# Design review: a nanobody against a SnoaL-like domain protein

The target is a bacterial SnoaL-like domain-containing protein; the sequence shown may be one domain of it.

Target sequence: MKTPLEVTQTIYQLFSEGNLAGFIDLCHEDIHWVVNGPADLKKCQSYRGKQGVQQFLDILGETWTFSSFNPKEFIVQGDTVVALGEESGKDISRDQPFYNRWAHIFTIENGRLVQFREFLCCWFGEEKAPDMNWSTMH

Starting nanobody, numbered straight along the chain: QVQLVESGGGLVQAGDSLRLSCAASGRISFSWRMGWFRQAPGKERERVASILVLFDRTDYADSVKGRFTISRDNAKRTLYLQMNTLKPEDTAVYYCAAIGSDGSLYWGQGTQVTVSS

Predicted starting complex, target first:
């Protein structure tokens, strides 16, 4: 039996490989998928069920192209996995680069994803995060 | 309701270039995986090039590396195959293919490329 962390890592692998049917097959039939971020981003809404996840993925593909997508840190408690990460690419709808940091919160039941929540911090017009080095900030 | 339409094929001489186009219409996830395949008479259809669109990752068959380039224009919903330094061995019907987010595989009807020596 795969742990919640192993399921989460499999989801990221399938996504990065473009195996979206396999990715969606790991979702529970009644999945709740929520993306929180700037209100004017079309992808930032709630989606229900596997068809809702398909809708999210279609919106994502029509509006964004990634140059990087990196889960960096995982925090596990029971059936919940929090992944912290970052991504960069081009926002096709705004015709500009982006850099985002995010938290993904996965709730896993019986080897299937039942809830996904994303929280985005976005920098449009940027290809990487602003420098957060304390020694240079005063 | 999903349609893929290829164009740009024809008869050319060895060493020539051609650019194939594939126009996509209907409900298709253009951002996922698309590709070009080819089939010569009496042979199995083979992958020529593919692109994982969301991540801008390309992959090529060894026989075409360095000569063919896959690309796309999201605004026009169009996939391209630039074929340079064509050889008689490249003679085939070329098919556009796409895999949607639901896992369905869609094919165009094909365009003939004939390379004479």
């Amino acid at each position: 039996m795969k742990t919640p962390l192993e399921v989460t890592q499999t989801i990221y692998q399938l996504f990065s490989e473009g195996n979206l049917a396999g990715f969606i097959d790991l979702c529970h039939e009644d999945i709740h998928w929520v993306v929180n971020g700037p209100a004017d981003l079309k992808k930032c809404q709630s989606y229900r069920g596997k068809q809702g996840v398909q809708q999210f993925l279609d919106i994502l593909g029509e509006t964004w192209t990634f140059s990087s997508f990196n889960p960096k840190e995982f925090i596990v408690q029971g059936d919940t996995v929090v992944a912290l990460g970052e991504e960069s690419g081009k926002d096709i709808s705004r015709d500009q680069p982006f850099y985002n940091r995010w938290a993904h919160i996965f709730t896993i039941e019986n080897g299937r994803l039942v809830q996904f929540r994303e929280f985005l911090c976005c920098w449009f017009g940027e290809e990487k995060a602003p420098d957060m080095n304390w020694s240079t900030m005063h | 309701q999903v349609q893929l339409v290829e164009s740009g094929g024809g008869l050319v001489q060895a060493g020539d270039s051609l650019r194939l186009s594939c126009a996509a219409s209907g409900r298709i996830s253009f951002s996922w995986r698309m590709g070009w395949f080819r089939q010569a008479p009496g042979k199995e259809r083979e992958r020529v090039a593919s692109i994982l669109v969301l991540f801008d990752r390309t992959d090529y068959a060894d026989s075409v590396k360095g000569r063919f380039t896959i690309s796309r224009d999201n605004a026009k919903r169009t996939l391209y195959l630039q074929m340079n330094t064509l050889k008689p061995e490249d003679t085939a019907v070329y098919y556009c293919a796409a895999i949607g987010s639901d896992g369905s595989l869609y094919w165009g009807q094909g365009t003939q490329v004939t390379v004479s020596s």

Every structure and every binding effect below is computed, not measured, and any of them could be wrong.

## The middle of CDR2

Step 1 makes two neighbouring swaps in CDR2, V53→S and L54→F. In the starting design, the binder's V53 only grazes the target's T65. L54 does much more: its side chain rests against the target's F15, L60 and F66, and its backbone pairs with the backbone of F66. It would seem that V53→S with L54→F leaves predicted affinity for the target much lower, so the starting design remains the incumbent. The model finds no trustworthy pose for the variant, so its new contacts can't be described. One possible reason is that phenylalanine is too large for the space leucine fills, but the pair doesn't separate the two effects.

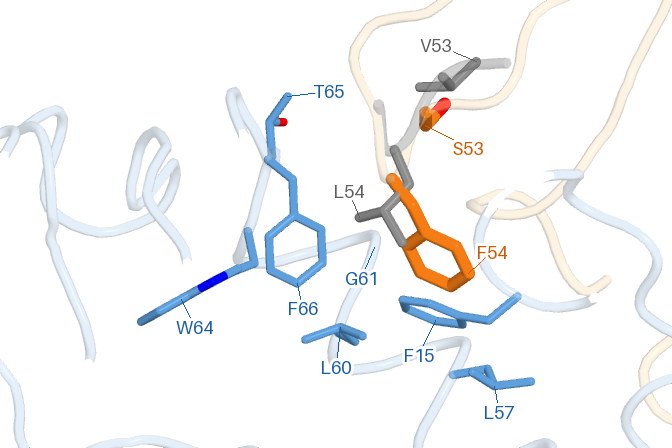
Close-up of V53→S and L54→F near the target's F15, L60, T65 and F66, with the old side chains in gray, the new ones in orange and the target's residues in blue. In every panel, a dashed line is a polar contact in that particular model; the discussion ignores those that don't recur across predictions.

Step 2 moves to the loops on either side, with S29→L in CDR1 and G103→V in CDR3. S29 has a marginal contact with the target's D58, and G103 has one with the target's A21. With both swaps in place, predicted binding to the target is about the same as for the incumbent, which stays. L29 still only brushes D58, while V103 now rests on the target's L20 and A21. The binder's F30 also gains contact with D58, including a hydrogen bond from its backbone, and the backbone of S101 gains one to the target's Q54. These additions look favorable, yet the prediction doesn't move, and the contacts don't say why.

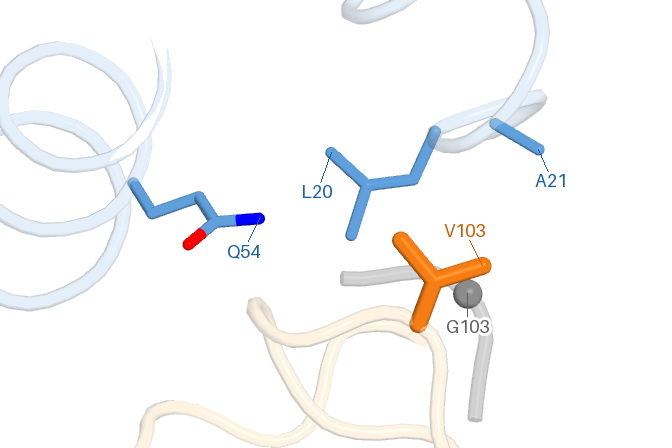
Close-up of G103→V near the target's L20, A21 and Q54.

Step 3 returns to CDR2 with L52→N and L54→I. The binder's L52 lies against the target's E17 and G18, and L54 has the contacts described in step 1. Binding to the target is what is examined for this double variant, and the predicted result is a clear loss relative to the incumbent, which is kept. Again no reliable pose emerges. Asparagine is polar where leucine was greasy, which may weaken the packing at 52. Isoleucine is closer to leucine in character, but its share of the loss can't be told apart.

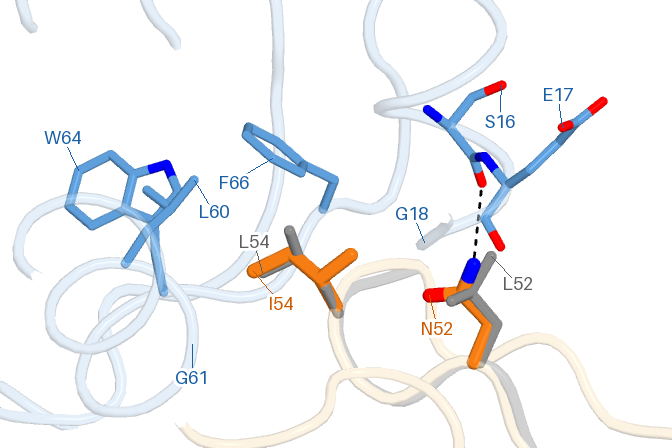
Close-up of L52→N and L54→I near the target's E17, G18, L60 and F66.

## CDR1 and CDR3 around D58

Step 4 pairs S31→I in CDR1 with S101→T in CDR3. S31 sits at the margin, just reaching the target's L57 and G61. S101 makes a hydrogen bond to the target's D58. This variant has been compared with the incumbent, and its predicted binding is judged equivalent, so nothing is carried forward. I31 has no lasting contact with the target. T101 keeps the hydrogen bond to D58, adds packing on L20 and D58, and gains a backbone hydrogen bond to Q54. Threonine retains serine's hydroxyl and adds a methyl group, which probably accounts for the extra packing, though not for the flat result.

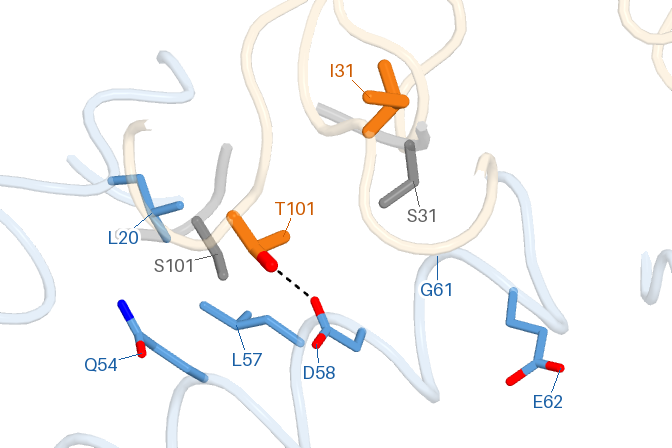
Close-up of S31→I and S101→T near the target's L20, Q54, L57 and D58.

Step 5 swaps two adjacent CDR1 residues, S31→G and W32→F. S31 is the same marginal residue as before. W32 is more deeply engaged, lying against the target's F15, L20 and L57. If both swaps are made, the binder is expected to bind the target worse, by a plain margin, and the incumbent stands. Neither G31 nor F32 holds a steady contact, although the binder's D56 now packs against the target's T65. Phenylalanine is aromatic but smaller than tryptophan, so it may leave the surface around F15, L20 and L57 poorly covered. The glycine could contribute as well.

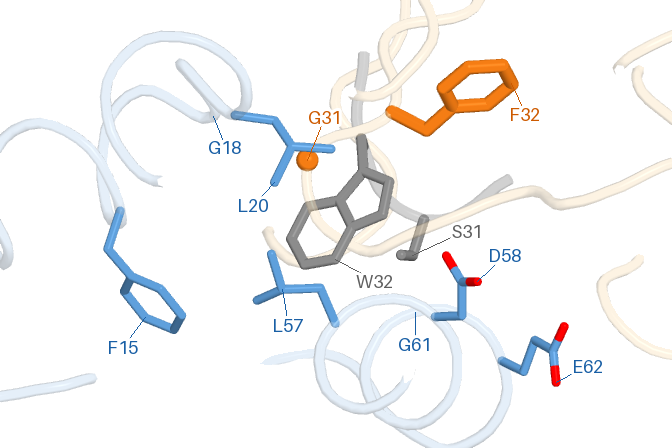
Close-up of S31→G and W32→F near the target's F15, L20, L57 and G61.

## CDR2 and its CDR1 neighbours

Step 6 is a single swap, L52→Q. The leucine it replaces packs on the target's E17 and G18. Once L52→Q is introduced, the predicted interaction between this binder and the target weakens severely, and the incumbent is unchanged. The model offers no dependable placement for Q52. Because this swap stands alone, the loss belongs to position 52. The likely reason is that a polar amide is a poor substitute for leucine's hydrophobic side chain here, which also fits the result for asparagine in step 3.

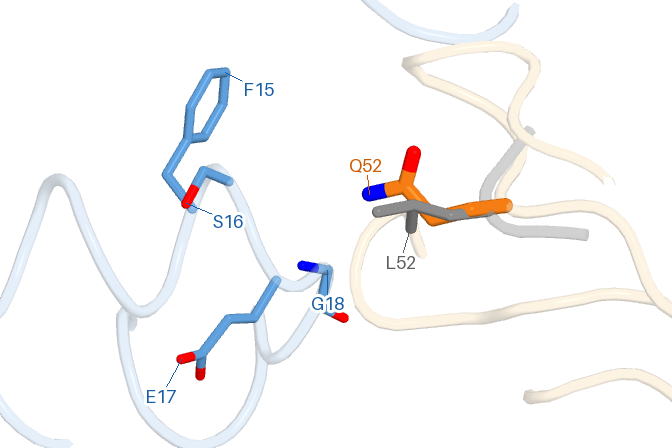
Close-up of L52→Q near the target's F15, S16, E17 and G18.

Step 7 introduces two tyrosines, S31→Y in CDR1 and F55→Y in CDR2. S31 is still at the margin, near the target's L57 and G61, while F55 packs on F15, S16 and F66. It would seem that the two tyrosines together leave predicted affinity far lower, and the incumbent holds its place. No confident arrangement of the variant is available. Tyrosine at 55 differs from phenylalanine only by a hydroxyl, and that polar group may sit badly between F15 and F66. The bulk added at 31 is an equally open explanation.

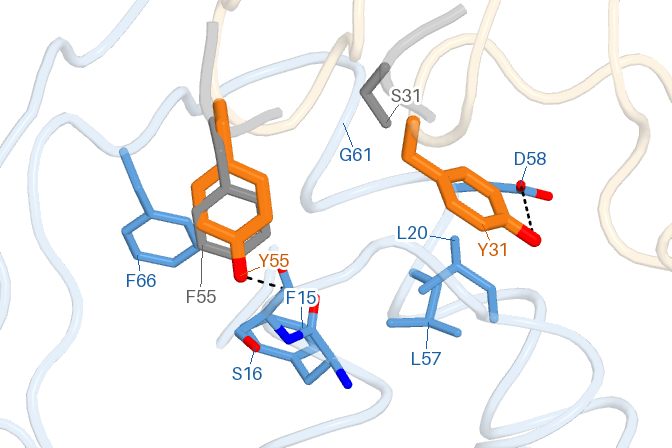
Close-up of S31→Y and F55→Y near the target's F15, S16, L57 and F66.

Step 8 changes R33→W in CDR1. The arginine's side chain makes a hydrogen bond to the backbone of the target's E17. With R33→W in place, predicted binding to the target is far weaker than for the incumbent, which is retained. The pose of W33 can't be trusted. Tryptophan is bulky and uncharged, so it probably can't stand in for the arginine's polar contact. With no second swap involved, the loss can be assigned to this position.

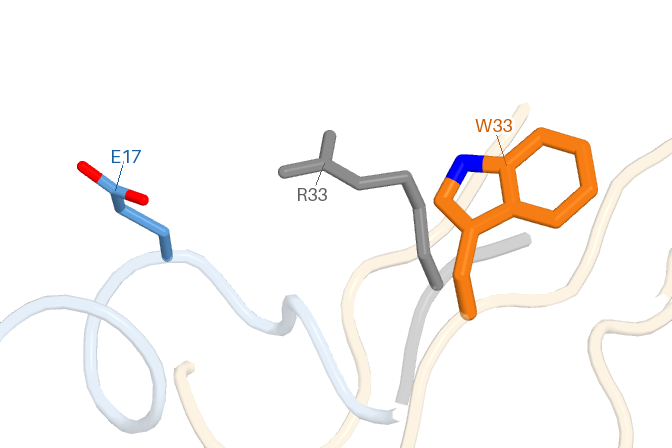
Close-up of R33→W near the target's E17.

Step 9 is L54→A, a single swap at the CDR2 residue that packs on F15, L60 and F66 and pairs with F66 through its backbone. Binding to the target is what is examined for L54→A, and the predicted result is a plain loss relative to the incumbent, which stays as it was. The model gives no firm pose. Alanine is hydrophobic but much smaller, so the probable cost is lost packing against those three target residues. Here the effect is isolated to position 54.

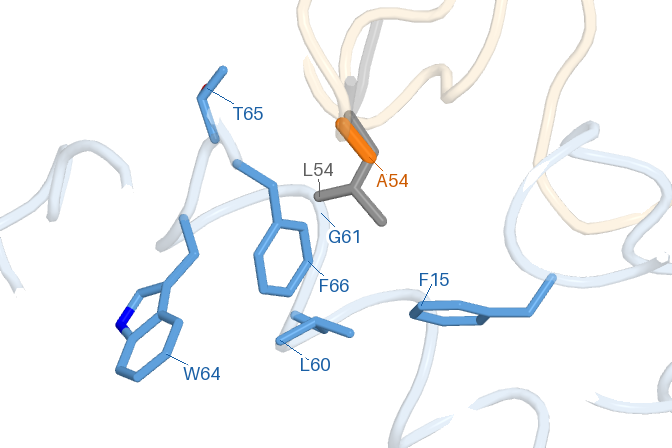
Close-up of L54→A near the target's F15, L60, W64 and F66.

Step 10 combines S31→E in CDR1 with R57→L in CDR2. S31 touches the target's L57 and G61 only lightly, and the binder's R57 uses its side chain for a hydrogen bond to the backbone of the target's S16. The double variant has been compared with the incumbent, and its predicted binding is judged much worse; the incumbent remains. Its contacts can't be read with any confidence. A leucine side chain can't form hydrogen bonds, so the link to S16 is presumably lost, though the new negative charge at 31 may also matter.

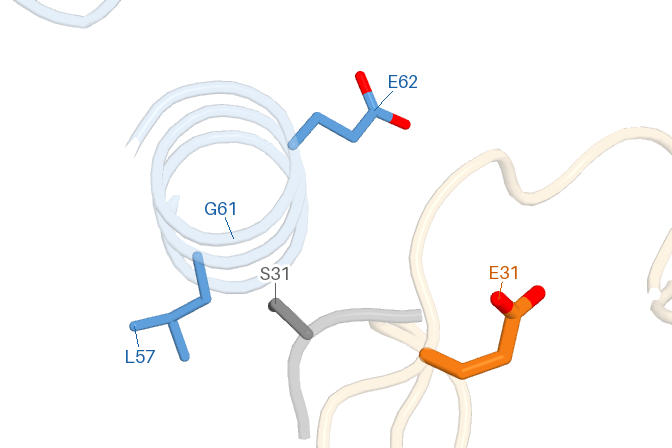
Close-up of S31→E, laid onto the earlier design's pose, near the target's L57, G61 and E62.

Step 11 makes L52→V and L54→K. As before, L52 covers the target's E17 and G18, and L54 covers F15, L60 and F66. If these swaps are made, the binder is predicted to bind the target worse, by a clear margin, and the incumbent stays. This time there is a pose to inspect. V52 still packs on E17. K54 keeps the backbone pairing with F66, packs on G61, and makes hydrogen bonds to the backbone of G61 and W64. W32 gains contact with L60, R33 with G18, and the framework residue N74 with T65, but R33 loses its hydrogen bond to E17. A charged lysine probably can't replace leucine's hydrophobic packing, even with new polar contacts, although the valine may share the blame.

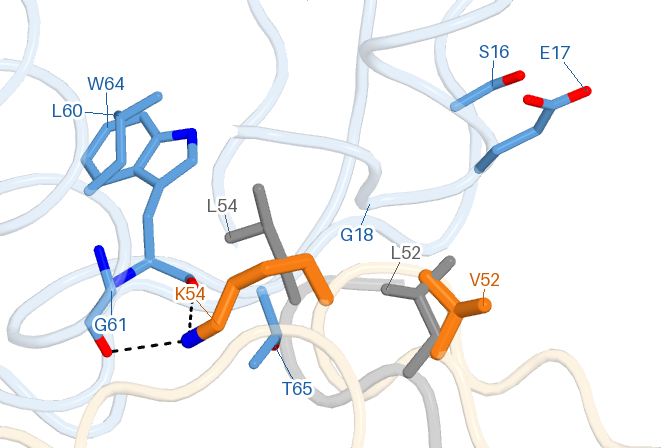
Close-up of L52→V and L54→K near the target's E17, G18, G61 and W64.

## The edge of CDR1 and the far end of CDR3

Step 12 joins S31→Q in CDR1 to L105→T in CDR3. S31 has its usual faint contact with the target's L57 and G61, and L105 has no steady contact with the target. Once both swaps are introduced, the predicted interaction between this binder and the target strengthens plainly. The variant becomes the new incumbent, carrying Q31 and T105. Neither new residue holds a lasting contact. The binder's F30 does gain packing on D58 and a backbone hydrogen bond to it, but the same gain in step 2 came with no improvement, so the contacts don't explain this result.

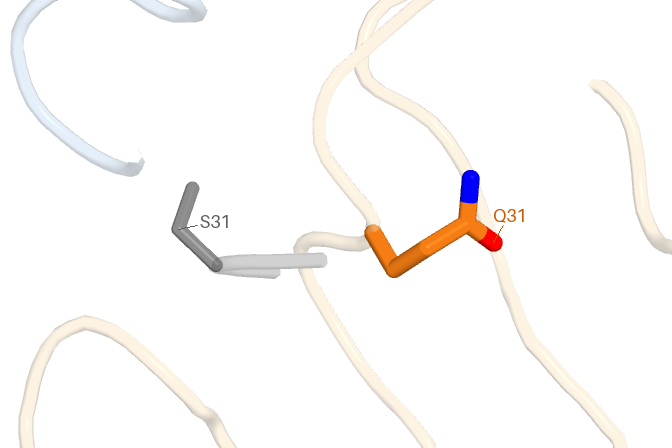
Close-up of S31→Q, with the old binder laid onto the new pose and no target residue near enough to be drawn.

## CDR1 and CDR2 together

Step 13 applies S29→N in CDR1 and L52→F in CDR2 to the new incumbent. S29 barely reaches the target's D58, and L52 packs on E17. It would seem that the pair leaves predicted affinity for the target lower, by a plain amount, and the incumbent is kept. N29 makes hydrogen bonds to the backbone of the target's L57 and D58, and F52 packs on E17 and G18. The whole pose shifts, however. R27 gains a salt bridge with D58 and Q31 packs on G61, while F30 loses its contacts with D58 and G61. The larger phenylalanine may be what displaces the binder, but the asparagine could be responsible too.

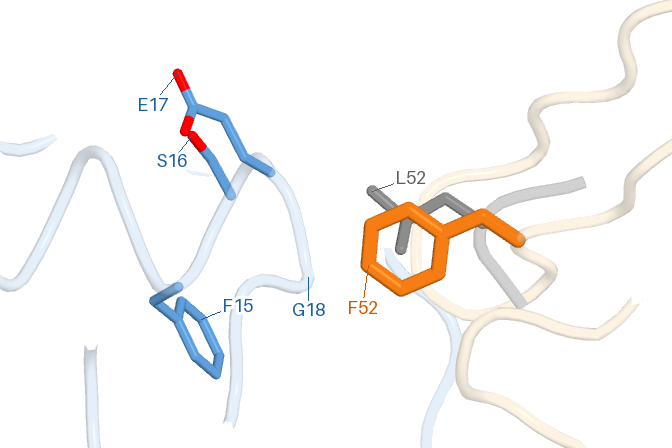
Close-up of L52→F near the target's F15, S16, E17 and G18.

Step 14 places two large aromatics in CDR2, L54→W and D56→F. L54 has the same role as in the starting design, against F15, L60 and F66, and D56 has no steady contact with the target. With both swaps in place, predicted binding to the target is far weaker than for the incumbent, which doesn't change. The variant has no pose worth interpreting. Tryptophan is much larger than leucine and may not fit at 54, although D56→F also exchanges a charge for a bulky ring.

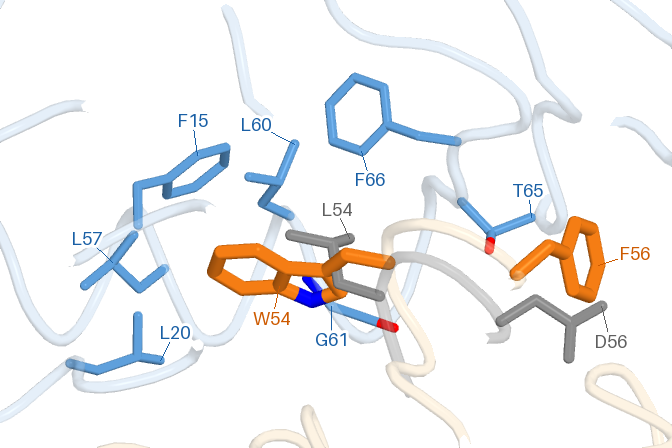
Close-up of L54→W and D56→F near the target's F15, L60, T65 and F66.

Step 15 changes F30→V in CDR1 and R57→L in CDR2. F30 now packs on the target's D58, G61 and E62 and has a backbone hydrogen bond to D58. The binder's R57 still makes its side-chain hydrogen bond to the backbone of S16. Binding to the target is what is examined for this pair, and the predicted result is a large loss relative to the incumbent, which stands. V30 only skims D58, and the new leucine at 57 has no steady contact. S101 picks up packing on Q54. Both replaced residues lose ground, plausibly because valine is smaller than phenylalanine and leucine lacks arginine's polar group.

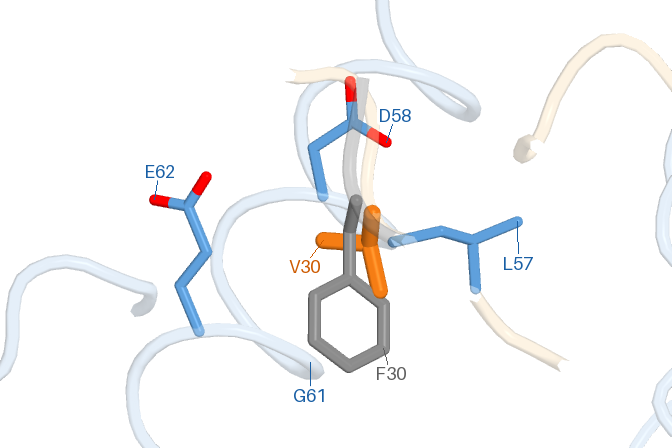
Close-up of F30→V near the target's L57, D58, G61 and E62.

Step 16 alters the same two positions differently, with F30→M and R57→H. The residues being replaced have the contacts just described. This variant has been compared with the incumbent, and its predicted binding is judged much worse, so the incumbent continues. No credible pose is available. Histidine is polar but shorter than arginine, and may not reach S16. The methionine at 30 can't be cleared or blamed separately.

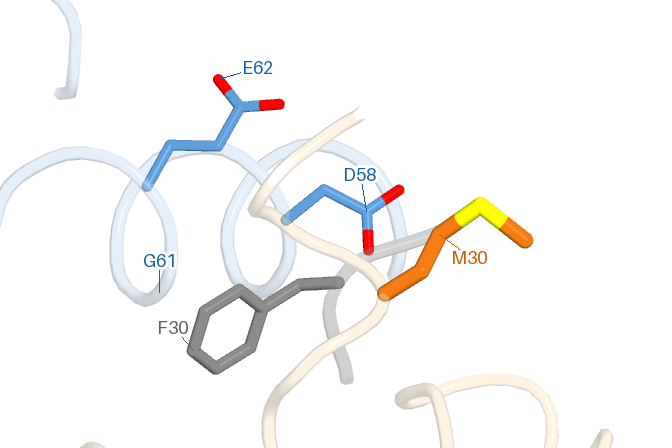
Close-up of F30→M near the target's D58, G61 and E62.

## CDR3 over the helices

Step 17 combines Q31→P in CDR1 with S101→T in CDR3. Q31 has no lasting contact with the target, and S101 makes a hydrogen bond to D58. If both swaps are made, the binder is expected to bind the target better, by a plain margin, and the variant becomes the incumbent with P31 and T101. P31 makes no steady contact either. T101 keeps the hydrogen bond to D58 and packs on L20, L57 and D58. Threonine's added methyl group may help, but S101→T brought no gain beside I31 in step 4, so the benefit can't be pinned on it.

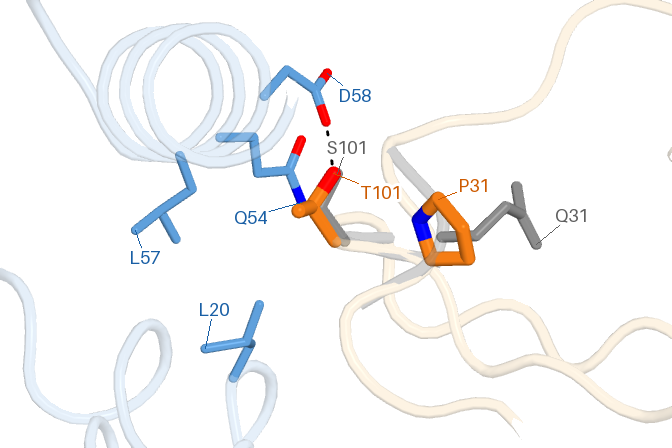
Close-up of Q31→P and S101→T near the target's L20, Q54, L57 and D58.

Step 18 is a single swap in CDR3, G103→L. The glycine has no steady contact with the target. Once G103→L is introduced, the predicted interaction between this binder and the target strengthens, again plainly, and L103 is carried into the incumbent. L103 packs on the target's L20, A21 and I24, and the backbone of T101 gains a hydrogen bond to Q54. The likely reason is that leucine supplies a hydrophobic side chain where there was none, facing hydrophobic residues on the target.

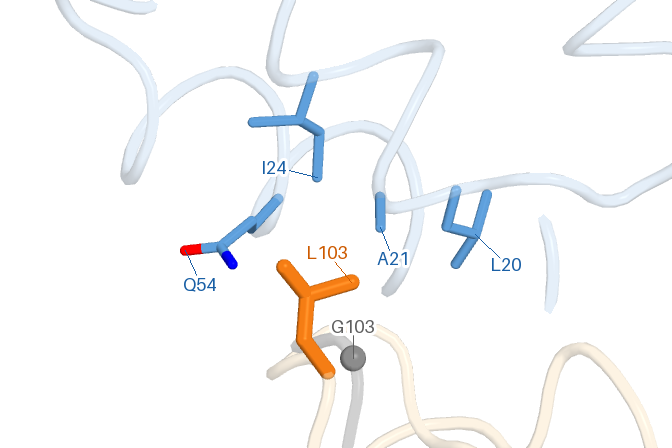
Close-up of G103→L near the target's L20, A21, I24 and Q54.

## The best design

The design from step 18 is the best overall, and its predicted binding is far better than that of the starting nanobody. It differs by four swaps: S31→P, S101→T, G103→L and L105→T.

Best design: QVQLVESGGGLVQAGDSLRLSCAASGRISFPWRMGWFRQAPGKERERVASILVLFDRTDYADSVKGRFTISRDNAKRTLYLQMNTLKPEDTAVYYCAAIGTDLSTYWGQGTQVTVSS

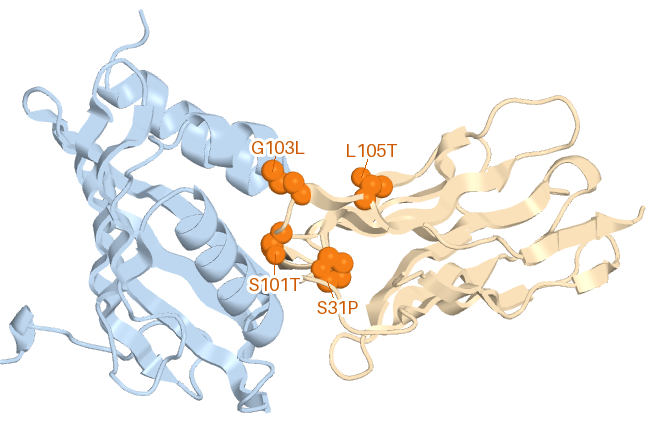
The whole complex, with the target in pale blue, the binder in pale orange and the side chains that differ from the start as orange spheres.

## What this target wants from a binder

The predictions favor a hydrophobic CDR2 centre. Position 54 should stay leucine, facing F15, L60 and F66: alanine loses on its own, and phenylalanine, isoleucine, lysine and tryptophan all lose in company. Position 52 also favors leucine, against E17 and G18. Glutamine alone is very costly there, and asparagine, valine and phenylalanine appear only in losing pairs.

Large aromatics seem to suit three other places: W32 over F15, L20 and L57, F55 over F15 and F66, and F30 beside D58, G61 and E62. The evidence is softer here, because every swap at these positions came with another.

Two arginines appear to matter for their polar side chains. R33 reaches the backbone of E17, and replacing it with tryptophan alone is predicted to be very damaging. R57 reaches the backbone of S16, and both leucine and histidine there belong to badly losing pairs.

CDR3 offers the clearest room for gain. Position 103 favors a hydrophobic side chain long enough to cover L20, A21 and I24; leucine helps on its own, whereas valine, paired with S29→L, only matched the incumbent. Threonine at 101 keeps the hydrogen bond to D58 and appears in one neutral pair and one improving pair. Position 31 has little direct contact, and its glutamine and proline both arrived in improving pairs, so its own effect is unresolved, as is that of threonine at 105.

The predictions advise against polar or charged replacements at 52 and 54, oversized side chains at 54, and giving up the arginines at 33 and 57. They also caution against counting contacts as proof: several variants gained some and still bound no better in the model.